# Shaping a minibinder against an Oerskovia flavodoxin-like protein

The target is a flavodoxin-like domain-containing protein from Oerskovia.

Target sequence: MEAVVIYESMFGNTAEIARAVAGGLSEQLDVRTVEVSSRTPGDDVLGADLIVIGGPTHAFGMSRLASREEAAGRRPGNPTVDRGIREWLDALADDASGRFGATFDTRVKAVKHLPGSAARAADRVARRHGLSPADSPHSFYVEGMEGPLCPGEVERAREWGRELGRTALLARQSTS

Starting binder sequence: EGAWRDFFDGFTEEDVEELVKATREVFKDDPEVLKRFDKAFFNLEDPDNQDELTRVLLLFIEKIIQM

Here is the predicted structure of the unmutated complex.
């Protein structure tokens, strides 16, 4: 069984969570991580049974061109702002059925009591493309817009990766 | 009316009301920012206002972080 962790990161915080989730998953599954780029999603997920999708929460949802441009202006020399997980998901084939999905985001802790997260939004879109959720959307908190990650969040992400790996294996066994 | 549903993926009316209320409270002493928020939020069919709402919500988050 193979998993792929697809992620978007502007400041490194989401990439760090993606690596921790992949670390936890790797105790049970073969795992690779892929940063969102101009590649087609079909190539990114080729051979994967579990697709984990993560991105930063921008203005209470998945990033948009305008929010990525604002973030790039805060950090001159940032990577391309052309694509985030919203665009990646929109390009995913509509017949992804038979695969499992899971979503996560990074969110500013100060607004955790308000509605809206990139993980929730991504989960809705992933399910429309036919992915079966392996777990509910997960948020991991940062202290500010550029970070750092709140204490304990990397460890919490690694543990979630372990749980996802166990869930995926058990779900496969149940279909026998 | 319905334009915020396309901008705020998955929000209920209650979620939007909660966010609007929080935004107004945080900027209660910043009438210029509140004007920007109102113009953008109530005219979201225009993409320029979607971009502007994004900018105002980023200011909101920064203000909360500083509090």
């Amino acid at each position: 069984m193979e998993a792929v962790v697809i992620y978007e990161s502007m400041f490194g915080n989401t990439a760090e969570i993606a690596r921790a989730v992949a670390g936890g998953l790797s105790e049970q599954l073969d795992v690779r991580t892929v940063e969102v780029s101009s590649r087609t999603p079909g190539d990114d997920v080729l051979g994967a049974d579990l697709i984990v999708i993560g991105g930063p929460t921008h203005a209470f949802g998945m990033s948009r061109l305008a929010s990525r441009e604002e973030a790039a202006g805060r950090r001159p020399g940032n990577p391309t702002v052309d694509r985030g997980i919203r665009e990646w998901l929109d390009a995913l084939a509509d017949d992804a059925s038979g695969r499992f999905g899971a979503t996560f985001d990074t969110r500013v802790k100060a607004v955790k009591h308000l509605p809206g997260s990139a993980a929730r939004a991504a989960d809705r879109v992933a399910r429309r493309h036919g992915l079966s959720p392996a777990d509910s959307p997960h948020s991991f908190y940062v202290e500010g817009m550029e970070g750092p990650l709140c204490p304990g969040e990397v460890e919490r992400a690694r543990e979630w990766g372990r749980e996802l790996g166990r869930t995926a294996l058990l779900a496969r066994q149940s279909t026998s | 009316e319905g334009a915020w549903r396309d901008f705020f993926d998955g929000f209920t009316e209650e979620d939007v009301e909660e966010l609007v209320k929080a935004t107004r409270e945080v900027f209660k002493d910043d009438p210029e920012v509140l004007k920007r928020f109102d113009k953008a939020f109530f005219n979201l069919e225009d993409p320029d206002n979607q971009d502007e709402l994004t900018r105002v919500l980023l200011l909101f988050i920064e203000k909360i972080i500083q509090m």

All structures and binding effects here are model predictions, and experiments might show something different.

## The surface around target Phe60 and Pro115

Design 1 makes the mutation L57V in helix 4 of the starting binder, where Leu57 rests against target Ala59 and Phe60. The change is predicted to weaken binding, so the start remains the running best. Valine keeps both partners and binder Asp15 gains a salt bridge to target Arg120, but binder Leu58 loses target Met145 and binder Ile61 loses target Phe60. The shorter side chain may change how the helix sits.

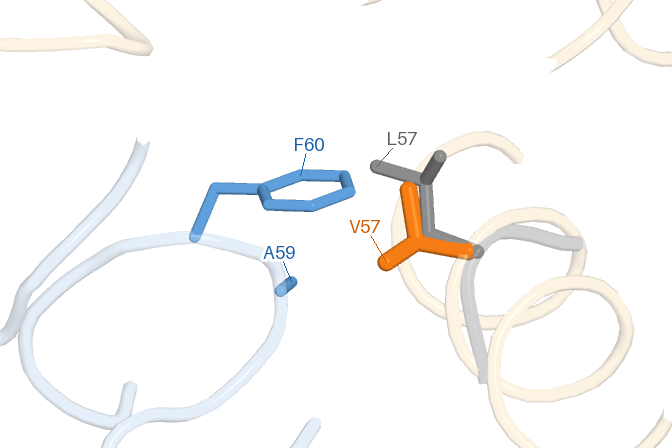
L57V beside target Ala59 and Phe60, with the old side chain in gray, the new one in orange and target residues in blue. The close-ups each come from a single predicted structure, whose polar contacts are dashed; the text counts only contacts that most of the models share.

Design 2 introduces D15E in helix 2, where binder Asp15 touches target Pro115. This mutation is predicted to strengthen binding and is carried forward. Glu15 keeps the proline contact and forms a salt bridge with target Arg120, probably helped by its extra methylene group. Binder Asp9 also pairs with target Arg128, and binder Leu19 reaches target Leu114 and Pro115.

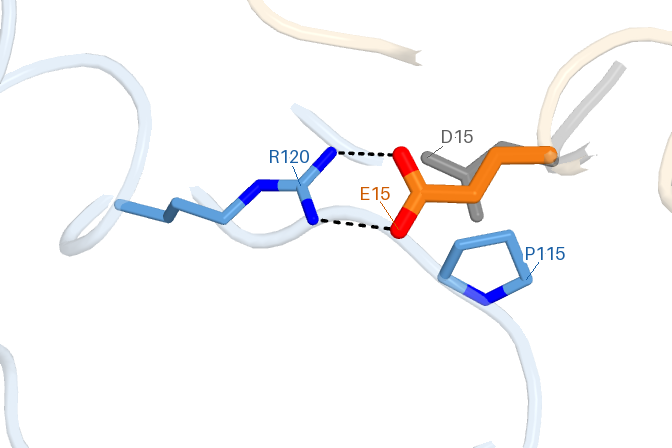
D15E with target Pro115 and Arg120.

Design 3 applies L57I to the binder leucine lying against target Ala59 and Phe60. Although the two side chains are isomers, the swap is predicted to weaken binding greatly. Ile57 touches the same residues, so the contacts do not explain the result. Like valine, isoleucine branches at the beta carbon, next to the backbone, which may fit this helical site poorly.

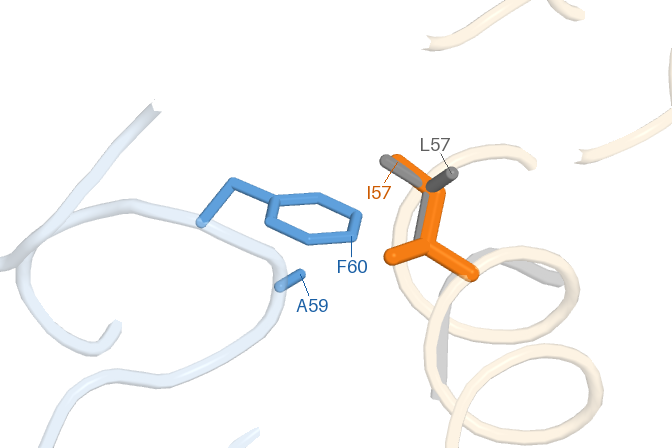
L57I with target Ala59 and Phe60.

In design 4, F11Y adds a hydroxyl to binder Phe11, a loop residue that meets target Pro115 and Gly116. The addition is predicted to weaken binding. Tyr11 retains those contacts and hydrogen-bonds to the backbone of target Phe60, while the backbone of binder Gly10 bonds to target Arg120. However, binder Glu18 and Leu19 both lose target Leu114, and Leu19 also loses target Pro115. The new bonds apparently fail to repay the looser fit of helix 2.

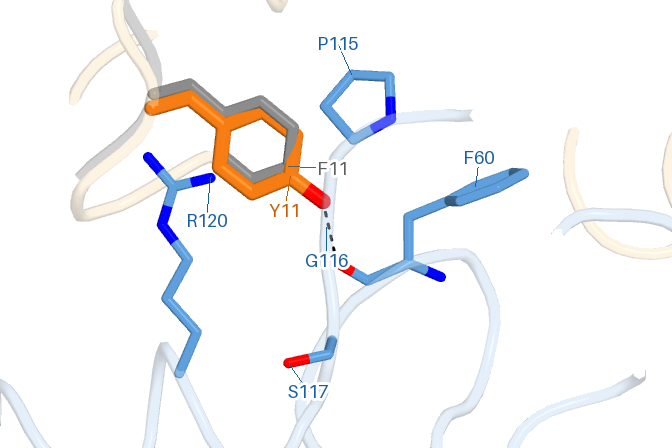
F11Y with target Phe60, Pro115, Gly116 and Arg120.

Design 5 carries E15V, replacing the binder glutamate that touches target Pro115 and pairs with target Arg120. Valine is predicted to weaken binding sharply. It still meets the proline but cannot form the salt bridge, and binder Glu18 and Leu19 lose contacts nearby. Taken with the aspartate variant, this suggests that position 15 benefits from both negative charge and reach.

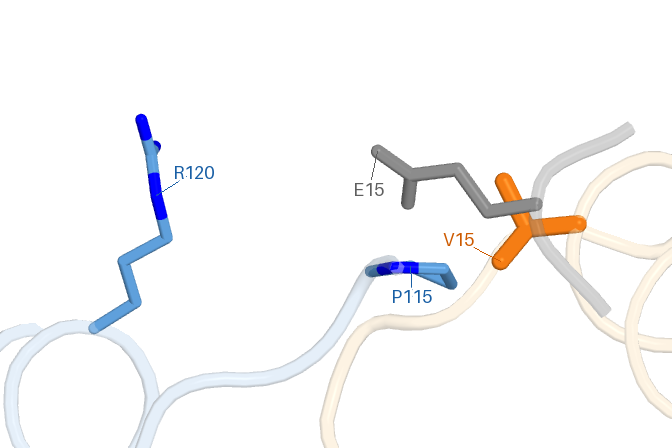
E15V with target Pro115 and Arg120.

Design 6 makes L19F in helix 2, where binder Leu19 spans target Phe60, Leu114 and Pro115. This mutation is predicted to weaken binding by a wide margin. Of those partners, Phe19 keeps only Phe60, and the salt bridge from binder Asp9 to target Arg128 disappears. A rigid ring is probably too bulky for the space that leucine fills.

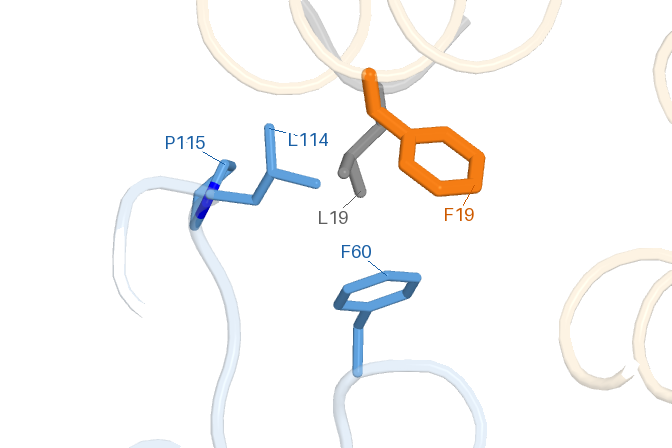
L19F with target Phe60, Leu114 and Pro115.

With L57T, design 7 places a small polar residue where binder Leu57 meets target Ala59 and Phe60. Threonine is predicted to weaken binding greatly. Both contacts persist, though binder Leu19 loses target Leu114 and binder Ile65 loses target Met145. Valine, isoleucine and threonine are all beta-branched, so shape is a likelier common cause than polarity.

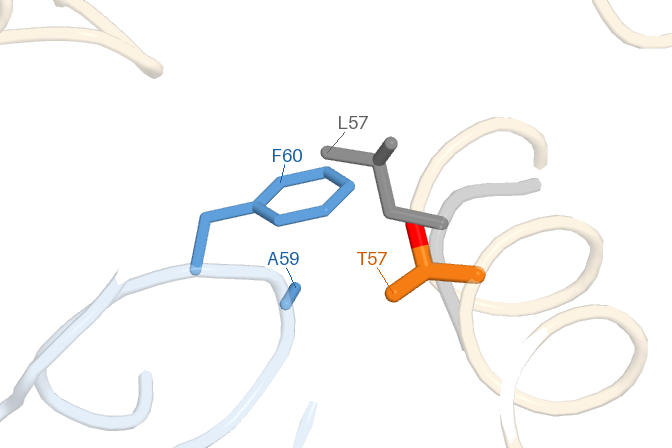
L57T with target Ala59 and Phe60.

Design 8 uses F11D to replace the binder ring lying on target Pro115 and Gly116 with a short acidic side chain. The exchange is predicted to weaken binding. Asp11 only grazes target Phe60, Gly116 and Arg120, and binder Glu18 and Leu19 lose the same contacts as with tyrosine. Both variants suggest that a wholly nonpolar side chain suits this loop position.

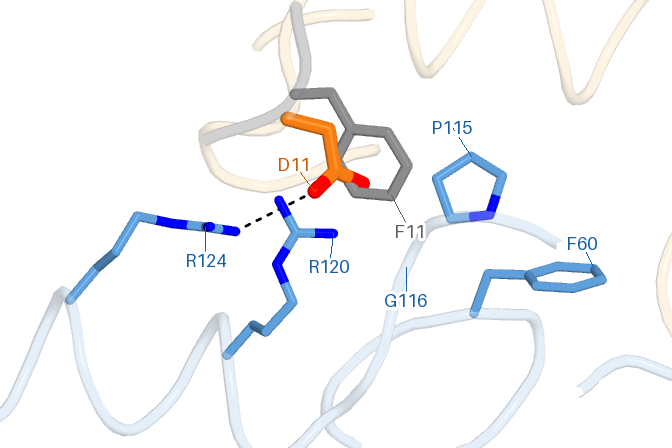
F11D with target Phe60, Pro115, Gly116 and Arg120.

## The target segment from Phe60 to Glu70

Design 9 introduces L58Y in helix 4, where binder Leu58 contacts target Ser67 and Glu70. It is predicted to weaken binding, leaving D15E alone as the running best. Tyr58 keeps both partners and adds target Ala71 and Met145, but neighboring binder Leu57 loses target Phe60. The larger ring may gain its contacts at the expense of a more valuable one.

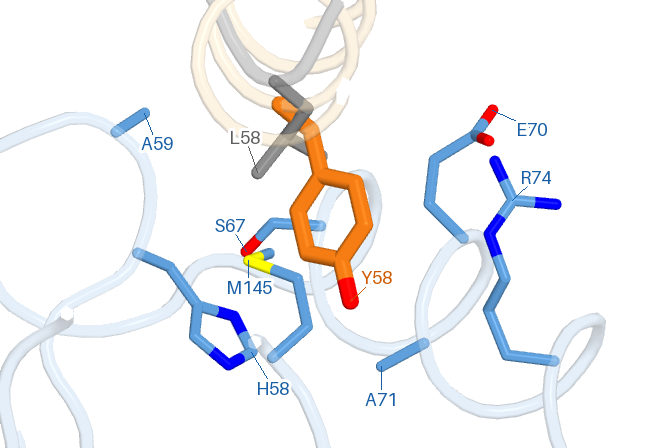
L58Y with target Ser67, Glu70, Ala71 and Met145.

Design 10 makes F7Y in helix 1, where binder Phe7 lies against target Arg64 and forms a backbone hydrogen bond with it. Tyrosine is predicted to strengthen binding, and the running best becomes F7Y+D15E. The contacts are unchanged and offer no explanation. One possibility is that the more polar ring is better suited to lying beside a charged arginine.

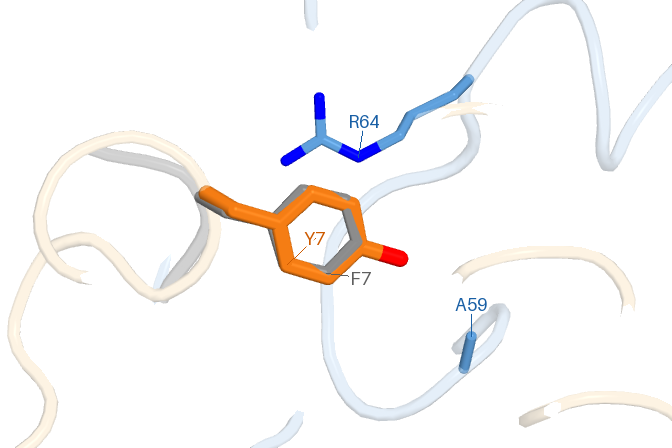
F7Y with target Ala59 and Arg64.

In design 11, F60P replaces the binder's own Phe60, a helix 4 residue that touches target Phe60 and Leu114. The mutation is predicted to weaken binding severely. Pro60 makes no lasting contact with the target, and binder Leu57 also loses target Phe60. Proline removes a broad hydrophobic surface and, lacking a backbone amide hydrogen, probably distorts the helix too.

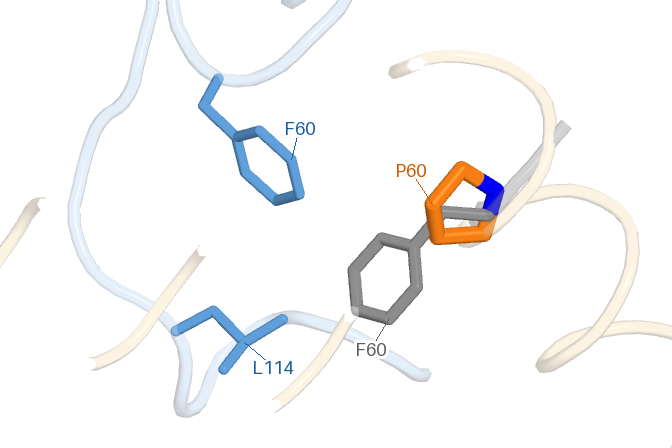
Binder mutation F60P with target Phe60 and Leu114.

Design 12 carries R55K in helix 4, where binder Arg55 lies along target Glu70 and forms a salt bridge with it. Predicted binding is about the same, and the running best keeps arginine. Lys55 still touches the glutamate but no longer forms the bridge, which suggests that this ion pair contributes little.

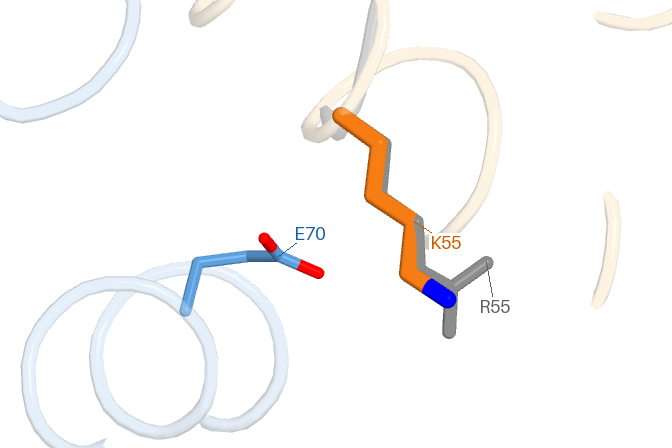
R55K with target Glu70.

## Around target Val108, Leu114 and Met145

Design 13 shortens a helix 4 side chain with I65V, where binder Ile65 reaches target Val108, Gly144 and Met145. This is predicted to leave binding essentially unchanged and is not carried forward. Val65 retains only Gly144, so the other contacts at this end of the helix seem dispensable.

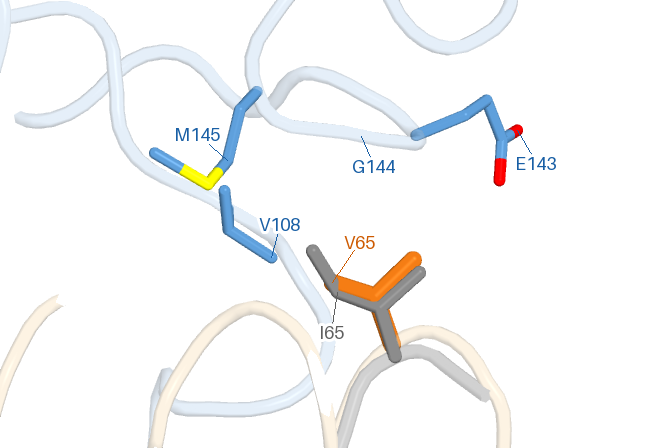
I65V with target Val108, Glu143, Gly144 and Met145.

Design 14 applies E18I in helix 2, where binder Glu18 leans on target Leu114 and Pro115. No clear change in binding is predicted, and glutamate stays. Ile18 touches only the proline, suggesting that neither the charge nor the leucine contact is essential at this position.

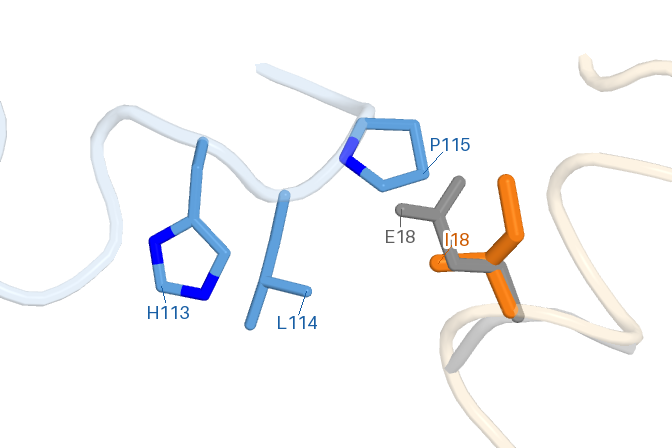
E18I with target His113, Leu114 and Pro115.

## The target loops bearing Arg64 and Met145

Design 15 makes Y7Q at the binder tyrosine that rests on target Arg64 and shares a backbone hydrogen bond with it. Glutamine is predicted to weaken binding greatly. Gln7 hardly reaches the arginine, and the hydrogen bond is gone. Binder Arg55 also loses its bridge to target Glu70, and binder Glu62 loses target Met145. Since phenylalanine and tyrosine both hold the arginine, a flat aromatic face is probably what matters.

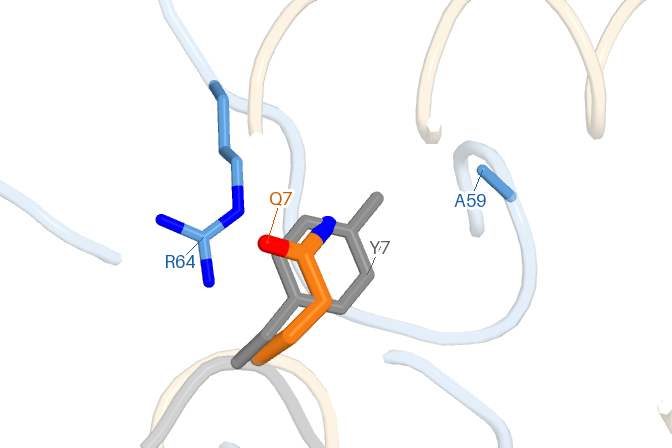
Y7Q with target Ala59 and Arg64.

In design 16, I61T alters helix 4 where binder Ile61 contacts target Phe60 and Met145. The mutation is predicted to strengthen binding and joins the running best. Thr61 keeps Met145 and trades Phe60 for target Val108, while binder Leu58 gains target His58. The smaller side chain may let the helix settle more closely, as no hydrogen bond from its hydroxyl to the target is evident.

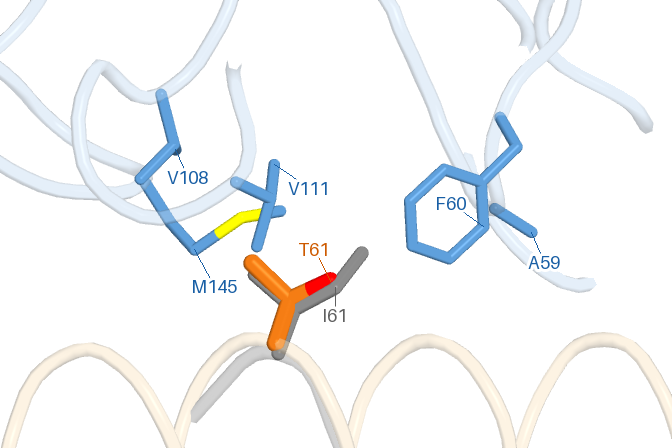
I61T with target Phe60, Val108, Val111 and Met145.

Design 17 introduces Q50W in helix 4, where binder Gln50 only brushes target Arg64. Binding is predicted to stay about the same, so the running best is unchanged. Trp50 makes fuller contact with the arginine, but may add little because binder Tyr7 already engages that residue.

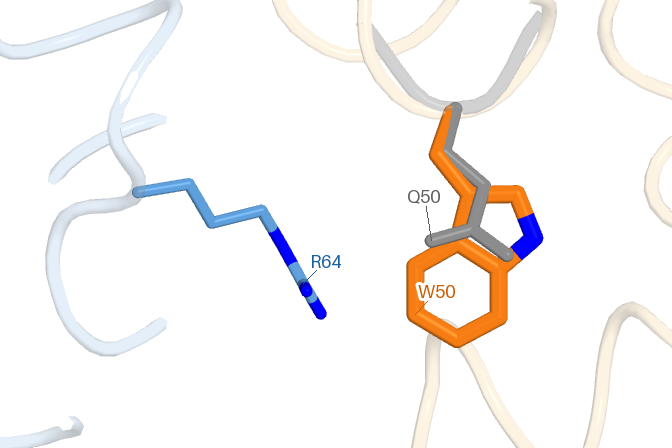
Q50W with target Arg64.

## The interface as a whole

The best design overall is design 16, F7Y+D15E+I61T. Together, these mutations are predicted to strengthen binding greatly over the start, and the interface is modelled with confidence.

Final binder sequence: EGAWRDYFDGFTEEEVEELVKATREVFKDDPEVLKRFDKAFFNLEDPDNQDELTRVLLLFTEKIIQM

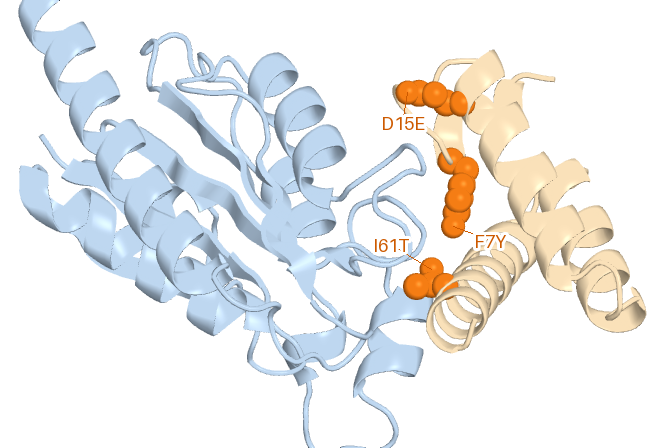
The final complex, with the target in pale blue, the binder in pale orange and the side chains changed by F7Y+D15E+I61T as orange spheres.

The predictions favor a closely fitted hydrophobic surface over target Ala59, Phe60, Leu114 and Pro115, supplied by binder Phe11, Leu19, Leu57 and Phe60. Around it, they favor an aromatic residue at binder position 7, preferably tyrosine, against target Arg64, and a glutamate at position 15 that can reach target Arg120. At binder position 61, beside target Val108 and Met145, threonine is preferred to isoleucine. Binder positions 18, 50, 55 and 65 appear more tolerant, although each is tested with only one substitution.

In the binder, the predictions argue against beta-branching at position 57, aromatic rings in place of leucine at 19 or 58, polar groups at 11 and proline at 60. They also disfavor losing the ring at 7 or the charge at 15. An added contact or hydrogen bond is not expected to help if it loosens the hydrophobic fit nearby.